# A nanobody against the TolA C-terminal domain of Photobacterium leiognathi

The surface this nanobody covers includes the edge of a beta strand, a neighbouring helix and a hydrophobic patch spanning that helix and nearby loops. It belongs to a cell envelope integrity TolA C-terminal domain-containing protein from Photobacterium leiognathi. Every structure and binding effect described here is a computational prediction, and none has been measured.

Target sequence: MTQYSGVYMRLLREEMGNLSAYLGSECSLNMHLSDKGLVERVEMQSQSKLCRVAFNAIWEIAFFPLPADKQDADKLRDVKLLVSPQ

Starting nanobody: EVQLVESGGGLVQAGDSLRLSCTASGRIFSRNVVAWFRQAPGKEREFVSVISTNGGIADYADSVRGRFSISADSAKNTVYLQMNSLKPEDTAVYYCAVPDPSGSTISIYSAENYHWGQGTQVTVSS

Predicted structure:
Amino acid sequence: MTQYSGVYMRLLREEMGNLSAYLGSECSLNMHLSDKGLVERVEMQSQSKLCRVAFNAIWEIAFFPLPADKQDADKLRDVKLLVSPQ
Amino acid sequence: EVQLVESGGGLVQAGDSLRLSCTASGRIFSRNVVAWFRQAPGKEREFVSVISTNGGIADYADSVRGRFSISADSAKNTVYLQMNSLKPEDTAVYYCAVPDPSGSTISIYSAENYHWGQGTQVTVSS
Repeated sequence: MTQYSGVYMRLLREEMGNLSAYLGSECSLNMHLSDKGLVERVEMQSQSKLCRVAFNAIWEIAFFPLPADKQDADKLRDVKLLVSPQ
Repeated sequence: EVQLVESGGGLVQAGDSLRLSCTASGRIFSRNVVAWFRQAPGKEREFVSVISTNGGIADYADSVRGRFSISADSAKNTVYLQMNSLKPEDTAVYYCAVPDPSGSTISIYSAENYHWGQGTQVTVSS
């Protein structure tokens, strides 16, 4: 369970790169994955520049891994992401 | 700016096959989502197929599942739609599309907030 939330944030952070310009900002996004981990829907919760960067990064990643166990995978298909550079 | 160019459309008979190509310029498909939609006369654009170009994960509309196959060749910056066992109801303009980065909500199955190619006509006679 928890190991996959860290994986998603790691992948997102790698794609976004250096976020020093956005220290103190935060962005919330909702992301929905298919049963194979394909990004099928993303909603920005705000229109900030940080959210724009995160939104674009999700669509560049296009695919997030799911665990093989179906019950664990189903829990990770509806994901709320909070990006808060420190 | 990305520009998408579809090719491979034409006039064929029911039961025939066609392969459509979508080539991008100005941006590489190395990590992206690419979709095919189609639009028949007098109808809205409808989802056909989608692929994650970096993972090779694909999905299909039920009406084409088992007959159409989507694939990617990242070295050629190209996505293909192989259409087998074509039927007259497959007649449409076929568009490739990528998510529009200016959007705030995108769903891969809906025609909203996509960046579109010019389209290629596929006509299947009975």

Numbering runs sequentially along each chain and follows no antibody scheme. At the start, the binder's CDR3 loop pairs backbone to backbone with target Glu40, Val42 and Met44, while CDR1 and CDR2 meet the region from target Trp59 to Phe63. Each candidate makes changes to the parent sequence, the best binder design so far, and is compared with it.

## The surface around target Leu38, Trp59 and Phe63

Should a candidate combining isoleucine 57 to lysine, proline 99 to valine and serine 102 to tyrosine take priority?

Prediction: No, binding falls, and the parent sequence stays. In CDR2, Ile57 rests against target Lys36 and Phe63, whereas lysine keeps only Phe63, perhaps because like charges repel. In CDR3, Val99 only grazes target Trp59, which proline covers, and Tyr102 lacks serine's backbone hydrogen bond to target Arg52. Binder Arg31 also loses its salt bridge to target Glu15. No single change can be blamed.

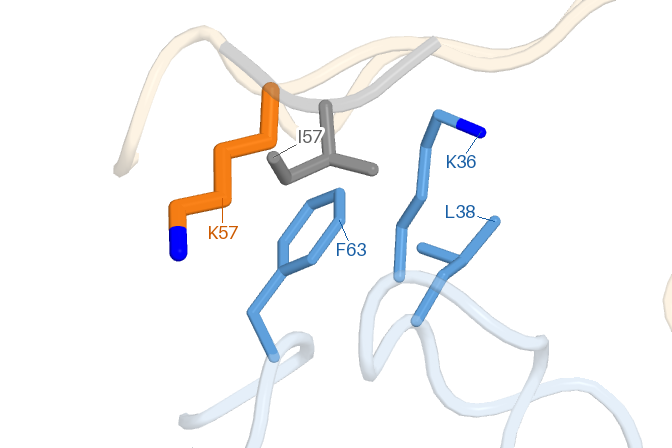
Isoleucine 57 to lysine near target Lys36, Leu38 and Phe63, with the old side chain gray, the new one orange and target residues blue. Each close-up shows one of several predicted models, with close polar atoms joined by dashes; some don't hold up in repeat predictions, and the text doesn't count them.

Is a candidate with valine 33 to isoleucine, threonine 105 to phenylalanine and isoleucine 108 to threonine an upgrade or a downgrade?

Prediction: A downgrade, so it is set aside. Ile33 in CDR1 adds contact with target Leu38, and Phe105 in CDR3 with target Arg41. Further along CDR3, Thr108 hydrogen-bonds to the backbone of target Val39 but gives up isoleucine's contacts with Leu38 and Trp59. Binder residues 102 and 103 also release target Arg52. The lost hydrophobic cover may contribute, though the changes are not separated.

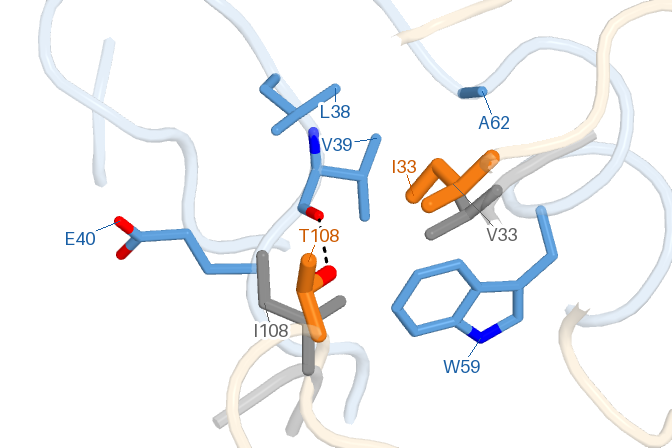
Isoleucine 108 to threonine and valine 33 to isoleucine among target Leu38, Val39, Glu40, Trp59 and Ala62.

Does serine 52 to alanine make a better or a worse binder?

Prediction: A better binder, which becomes the parent sequence. This CDR2 serine only brushes target Leu38, Ala62 and Phe63, while alanine settles against Ala62. Removing a hydroxyl from nonpolar surroundings plausibly helps. Binder Asn32 gains a hydrogen bond to the backbone of target Glu60, and binder Asn54 meets Phe63. The gain comes despite losing the salt bridge between binder Arg31 and target Glu15.

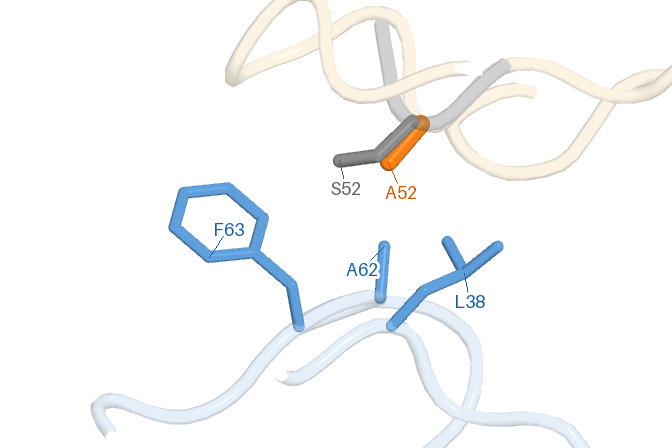
Serine 52 to alanine beside target Leu38, Ala62 and Phe63.

How does asparagine 32 to aspartate affect binding?

Prediction: Negatively, and the asparagine stays. In CDR1, Asn32 hydrogen-bonds to both the backbone and the side chain of target Glu60. Aspartate has a similar shape but no side-chain hydrogen to donate, and it probably replaces those bonds with repulsion between negative charges.

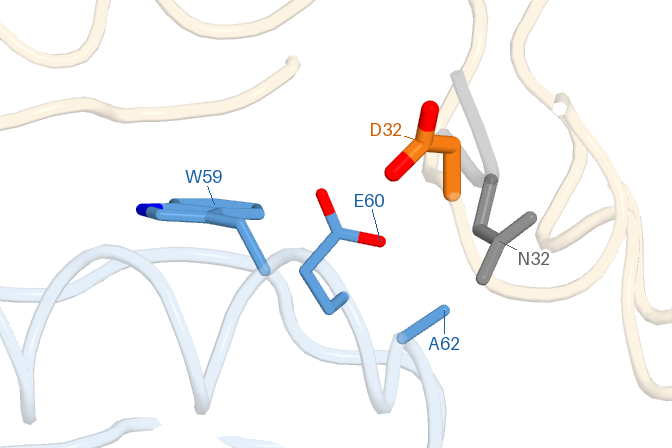
Asparagine 32 to aspartate near target Trp59, Glu60 and Ala62.

Does isoleucine 108 to leucine improve binding?

Prediction: No, binding is much worse, and isoleucine is kept. Leucine retains the contacts with target Leu38, Glu40 and Trp59, including the backbone pairing, and even adds Val39. The contacts therefore do not explain the drop. Isoleucine branches next to the backbone, which may suit the strand conformation and the available space better.

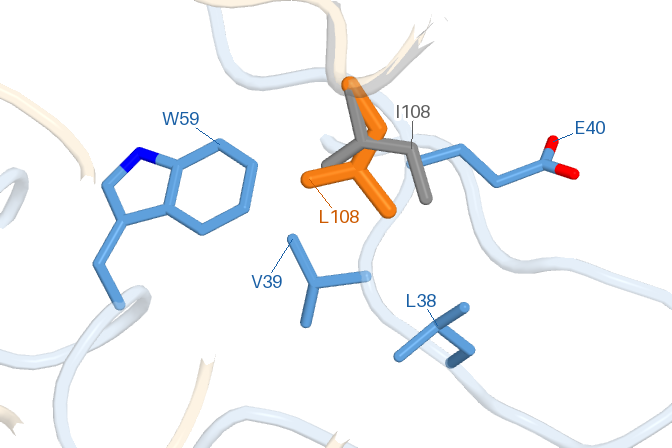
Isoleucine 108 to leucine among target Leu38, Val39, Glu40 and Trp59.

Is valine 50 to isoleucine worth prioritizing?

Prediction: No, binding falls, so the parent sequence is unchanged. Either side chain at this CDR2 position makes only glancing contact with target Leu38. The extra carbon buys no new contact, and the reason for the loss is unclear.

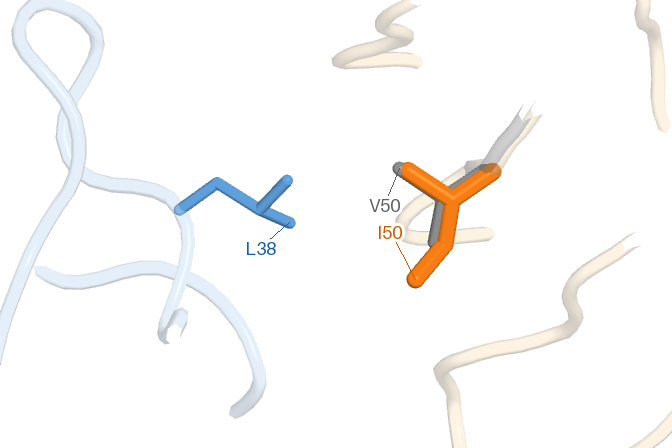
Valine 50 to isoleucine near target Leu38.

Do valine 33 to tyrosine, alanine 52 to lysine and glycine 103 to tyrosine amount to an upgrade or a downgrade?

Prediction: A large downgrade, and none is carried forward. In the parent sequence, Val33 lies against target Trp59 and Ala62, Ala52 also meets Ala62, and the Gly103 backbone bonds to target Arg52. The candidate cannot be placed reliably on the target, so its contacts are unknown. Crowding from large side chains in place of small ones is a reasonable guess.

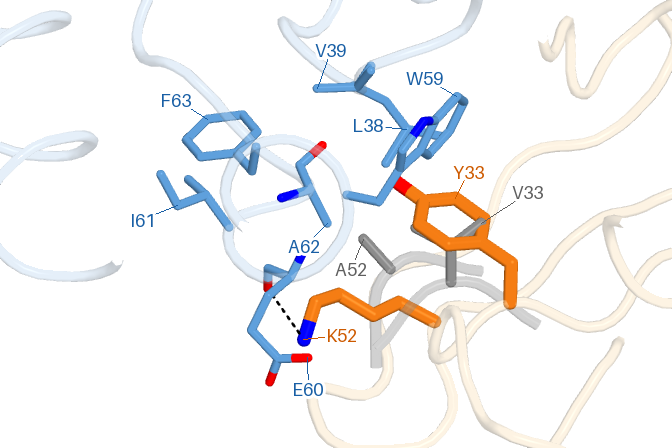
Valine 33 to tyrosine and alanine 52 to lysine, with target Leu38, Val39 and Trp59 through Phe63.

## The CDR3 stretch beside target Arg52

Is the binder better or worse after glycine 103 to alanine?

Prediction: Better, and alanine joins the parent sequence. Both residues make the same backbone hydrogen bond to target Arg52, so no new contact at this position accounts for the gain. Alanine is less flexible than glycine and may help hold the loop in its bound shape.

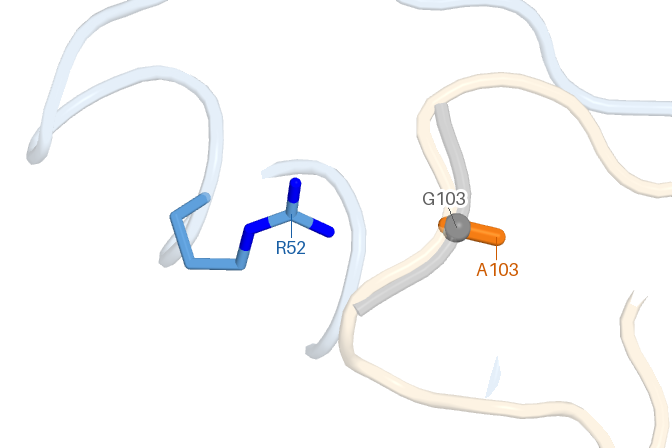
Glycine 103 to alanine beside target Arg52.

What is the effect of alanine 103 to glutamine?

Prediction: Negative, so alanine remains. The backbone bond to target Arg52 survives, but the longer polar side chain finds no partner. Elsewhere, binder Ser30 loses a hydrogen bond to the backbone of target Trp59, and binder Asp59 approaches the like-charged target Glu40. Position 103 seems to favor a small side chain, though these shifts do not establish why.

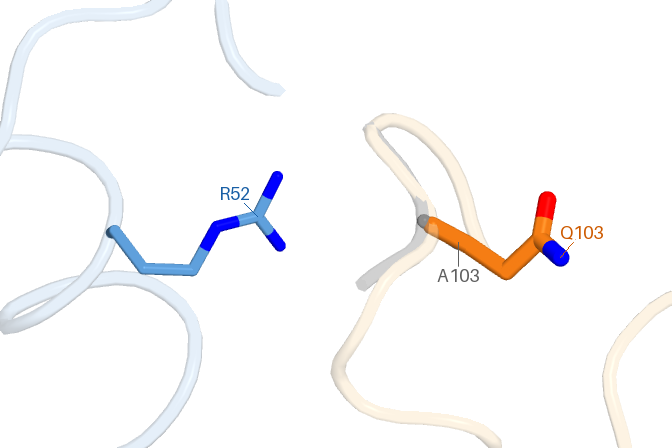
Alanine 103 to glutamine beside target Arg52.

Does serine 102 to tyrosine, on its own, improve binding?

Prediction: No, it is roughly neutral, and serine is kept. Tyrosine preserves the backbone bond to target Arg52, and its ring adds no contact. Binder Asp59 again nears target Glu40, here without evident cost. This hints that tyrosine alone did not sink the first candidate, although the parent sequence has since changed.

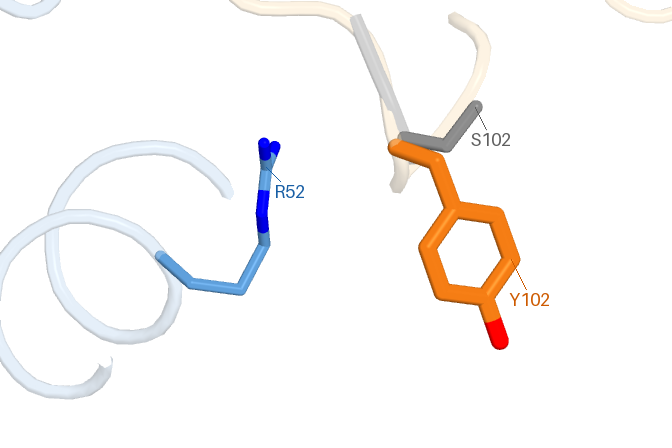
Serine 102 to tyrosine beside target Arg52.

Should serine 102 to arginine be prioritized?

Prediction: There is no particular reason to, as binding is about the same, and the parent sequence stands. A positive charge near target Arg52 might seem risky, but the contact still runs through the binder's backbone. The side chain probably points away, which would explain why serine, tyrosine and arginine fare alike.

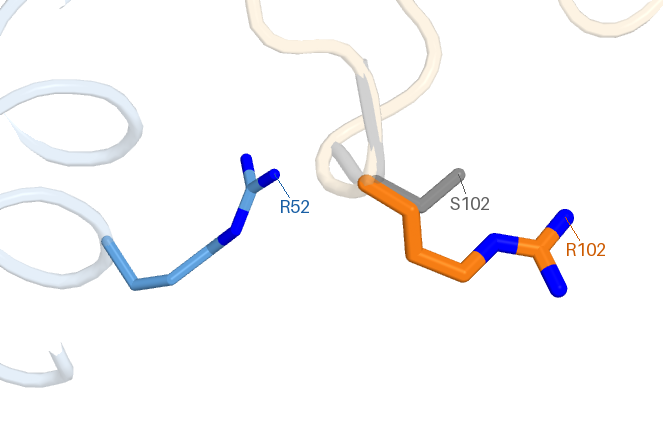
Serine 102 to arginine beside target Arg52.

## The helix face, the patch and the strand edge

Is phenylalanine 29 to valine an upgrade or a downgrade?

Prediction: Neither; it is a sideways move and is not adopted. In CDR1, Phe29 only skims target Glu60, and valine skims Asn56 and Glu60, so there is little contact to lose. Binder Ser30 loses its bond to target Trp59 and binder Asp59 nears target Glu40, suggesting that neither shift is decisive.

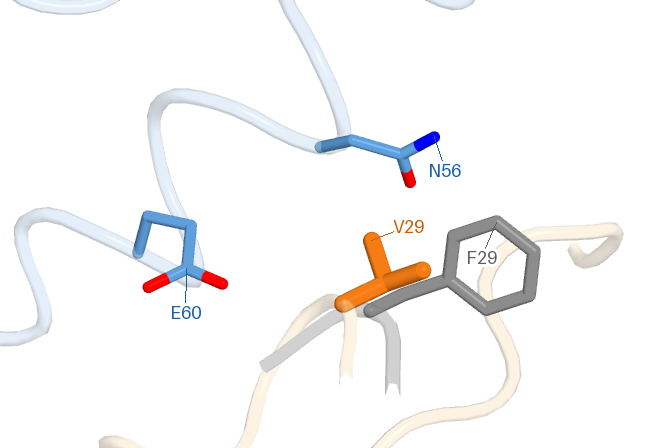
Phenylalanine 29 to valine near target Asn56 and Glu60.

Does isoleucine 57 to tyrosine give a better or a worse binder?

Prediction: A far worse binder, which is dropped. Tyrosine touches target Lys36 and Phe63 just as isoleucine does, but binder Asn54 loses its contact with Phe63, and binder Ser30 its bond to target Trp59. The bulky ring may push CDR2 out of its fit against the patch.

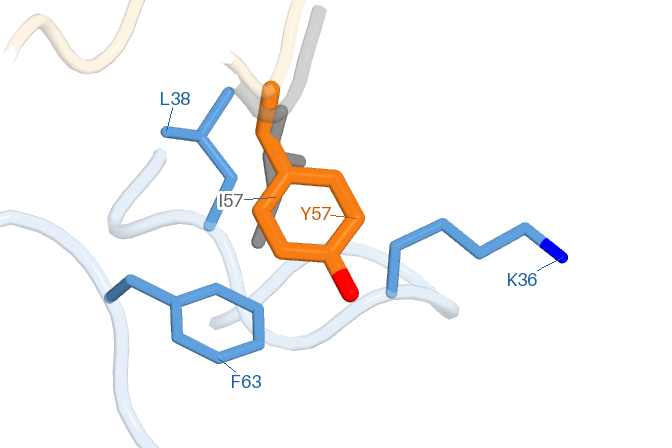
Isoleucine 57 to tyrosine near target Lys36, Leu38 and Phe63.

What does isoleucine 108 to phenylalanine do to binding?

Prediction: Harm, and a great deal of it, so isoleucine stays. Phenylalanine keeps the backbone pairing with target Glu40 and touches Val39, but loses Leu38 and Trp59. Binder Ser30 and Asn54 lose contacts too, while binder Arg31 reaches target Phe55 and Asn56, close to the like-charged Arg52. As with leucine, hydrophobicity is not enough, which suggests that this site selects for shape.

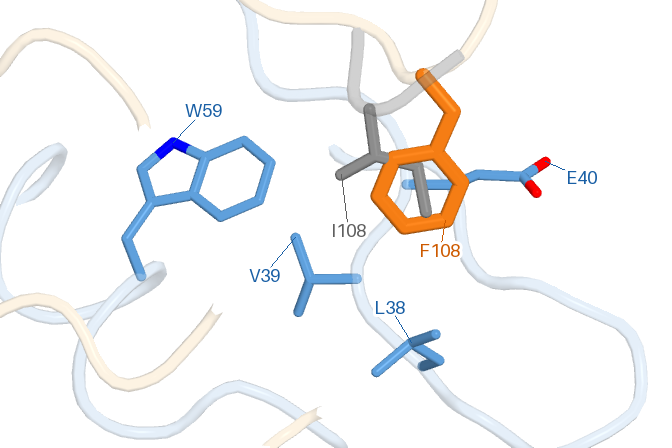
Isoleucine 108 to phenylalanine among target Leu38, Val39, Glu40 and Trp59.

Do isoleucine 57 to proline, isoleucine 106 to valine and serine 107 to glutamate together improve binding?

Prediction: Yes, and all three enter the parent sequence. Compact Pro57 keeps target Lys36 and Phe63 and adds Leu38. In CDR3, Val106 preserves the pairing with target Val42 and the contacts with Phe55 and Trp59. Glu107 lies against target Arg41, as serine did; the opposite charge may help, although no salt bridge appears. Binder Ala52 gains contact with target Phe63, and the backbone of binder Pro101 bonds to target Asn56. The credit belongs to the combination.

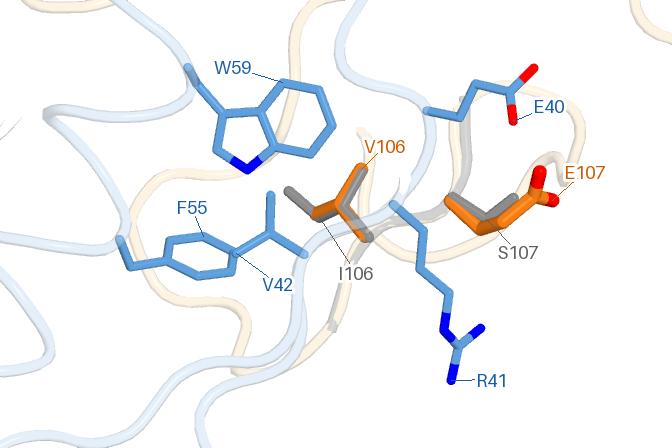
Isoleucine 106 to valine and serine 107 to glutamate along target Glu40, Arg41, Val42, Phe55 and Trp59.

Should a candidate with asparagine 54 to leucine, proline 57 to aspartate and aspartate 100 to tyrosine take priority?

Prediction: No, binding falls sharply, and the parent sequence is retained. In CDR2, Asn54 bonds to the backbone of target Ile61 and touches Phe63, whereas leucine holds no stable contact. Asp57 keeps Phe63 but loses target Lys36 and Leu38. In CDR3, Tyr100 gives up aspartate's slight touch on target Phe55, and binder Pro101 loses its bond to target Asn56. A disrupted CDR2 is a plausible cause, but no change is tested alone.

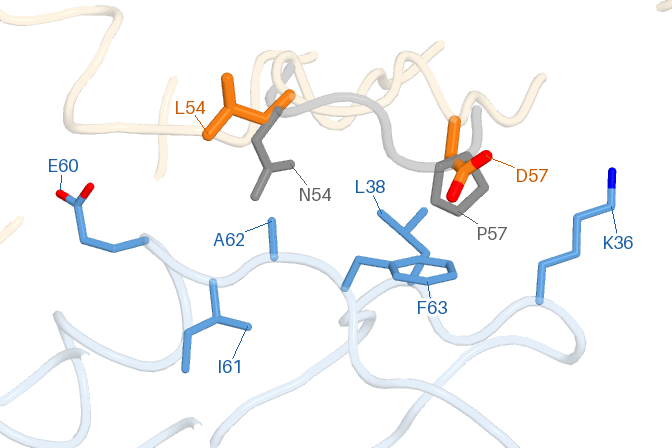
Proline 57 to aspartate and asparagine 54 to leucine near target Lys36, Leu38 and Glu60 through Phe63.

## The whole interface

The best design carries serine 52 to alanine, isoleucine 57 to proline, glycine 103 to alanine, isoleucine 106 to valine and serine 107 to glutamate. It is predicted to bind far better than the starting nanobody, and its interface is modelled with confidence.

Final nanobody: EVQLVESGGGLVQAGDSLRLSCTASGRIFSRNVVAWFRQAPGKEREFVSVIATNGGPADYADSVRGRFSISADSAKNTVYLQMNSLKPEDTAVYYCAVPDPSASTVEIYSAENYHWGQGTQVTVSS

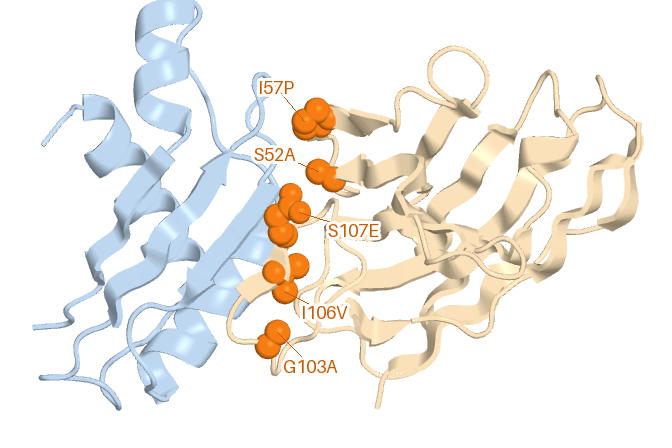
The final complex, with the target pale blue, the binder pale orange and side chains that differ from the start as orange spheres.

The predictions favor a CDR3 that pairs with the target's strand through binder positions 104, 106 and 108. Isoleucine is preferred at 108, against target Leu38 and Trp59, while valine or isoleucine at 106 covers target Phe55 and Trp59. The backbone of binder residues 101 to 103 holds target Arg52, with alanine favored at 103 and varied side chains tolerated at 102.

Over the hydrophobic patch, the predictions favor compact, nonpolar binder residues: Val33, Val50, Ala52 and Pro99. Pro57 in the patch and Glu107 beside target Arg41 are supported only as part of a combination. At the rim, binder Asn32 and Asn54 supply hydrogen bonds to target Glu60 and Ile61. The changes to avoid are a negative charge at 32, tyrosine at 57, glutamine at 103, and leucine or phenylalanine at 108. On this target, a close fit appears to count for more than a larger side chain.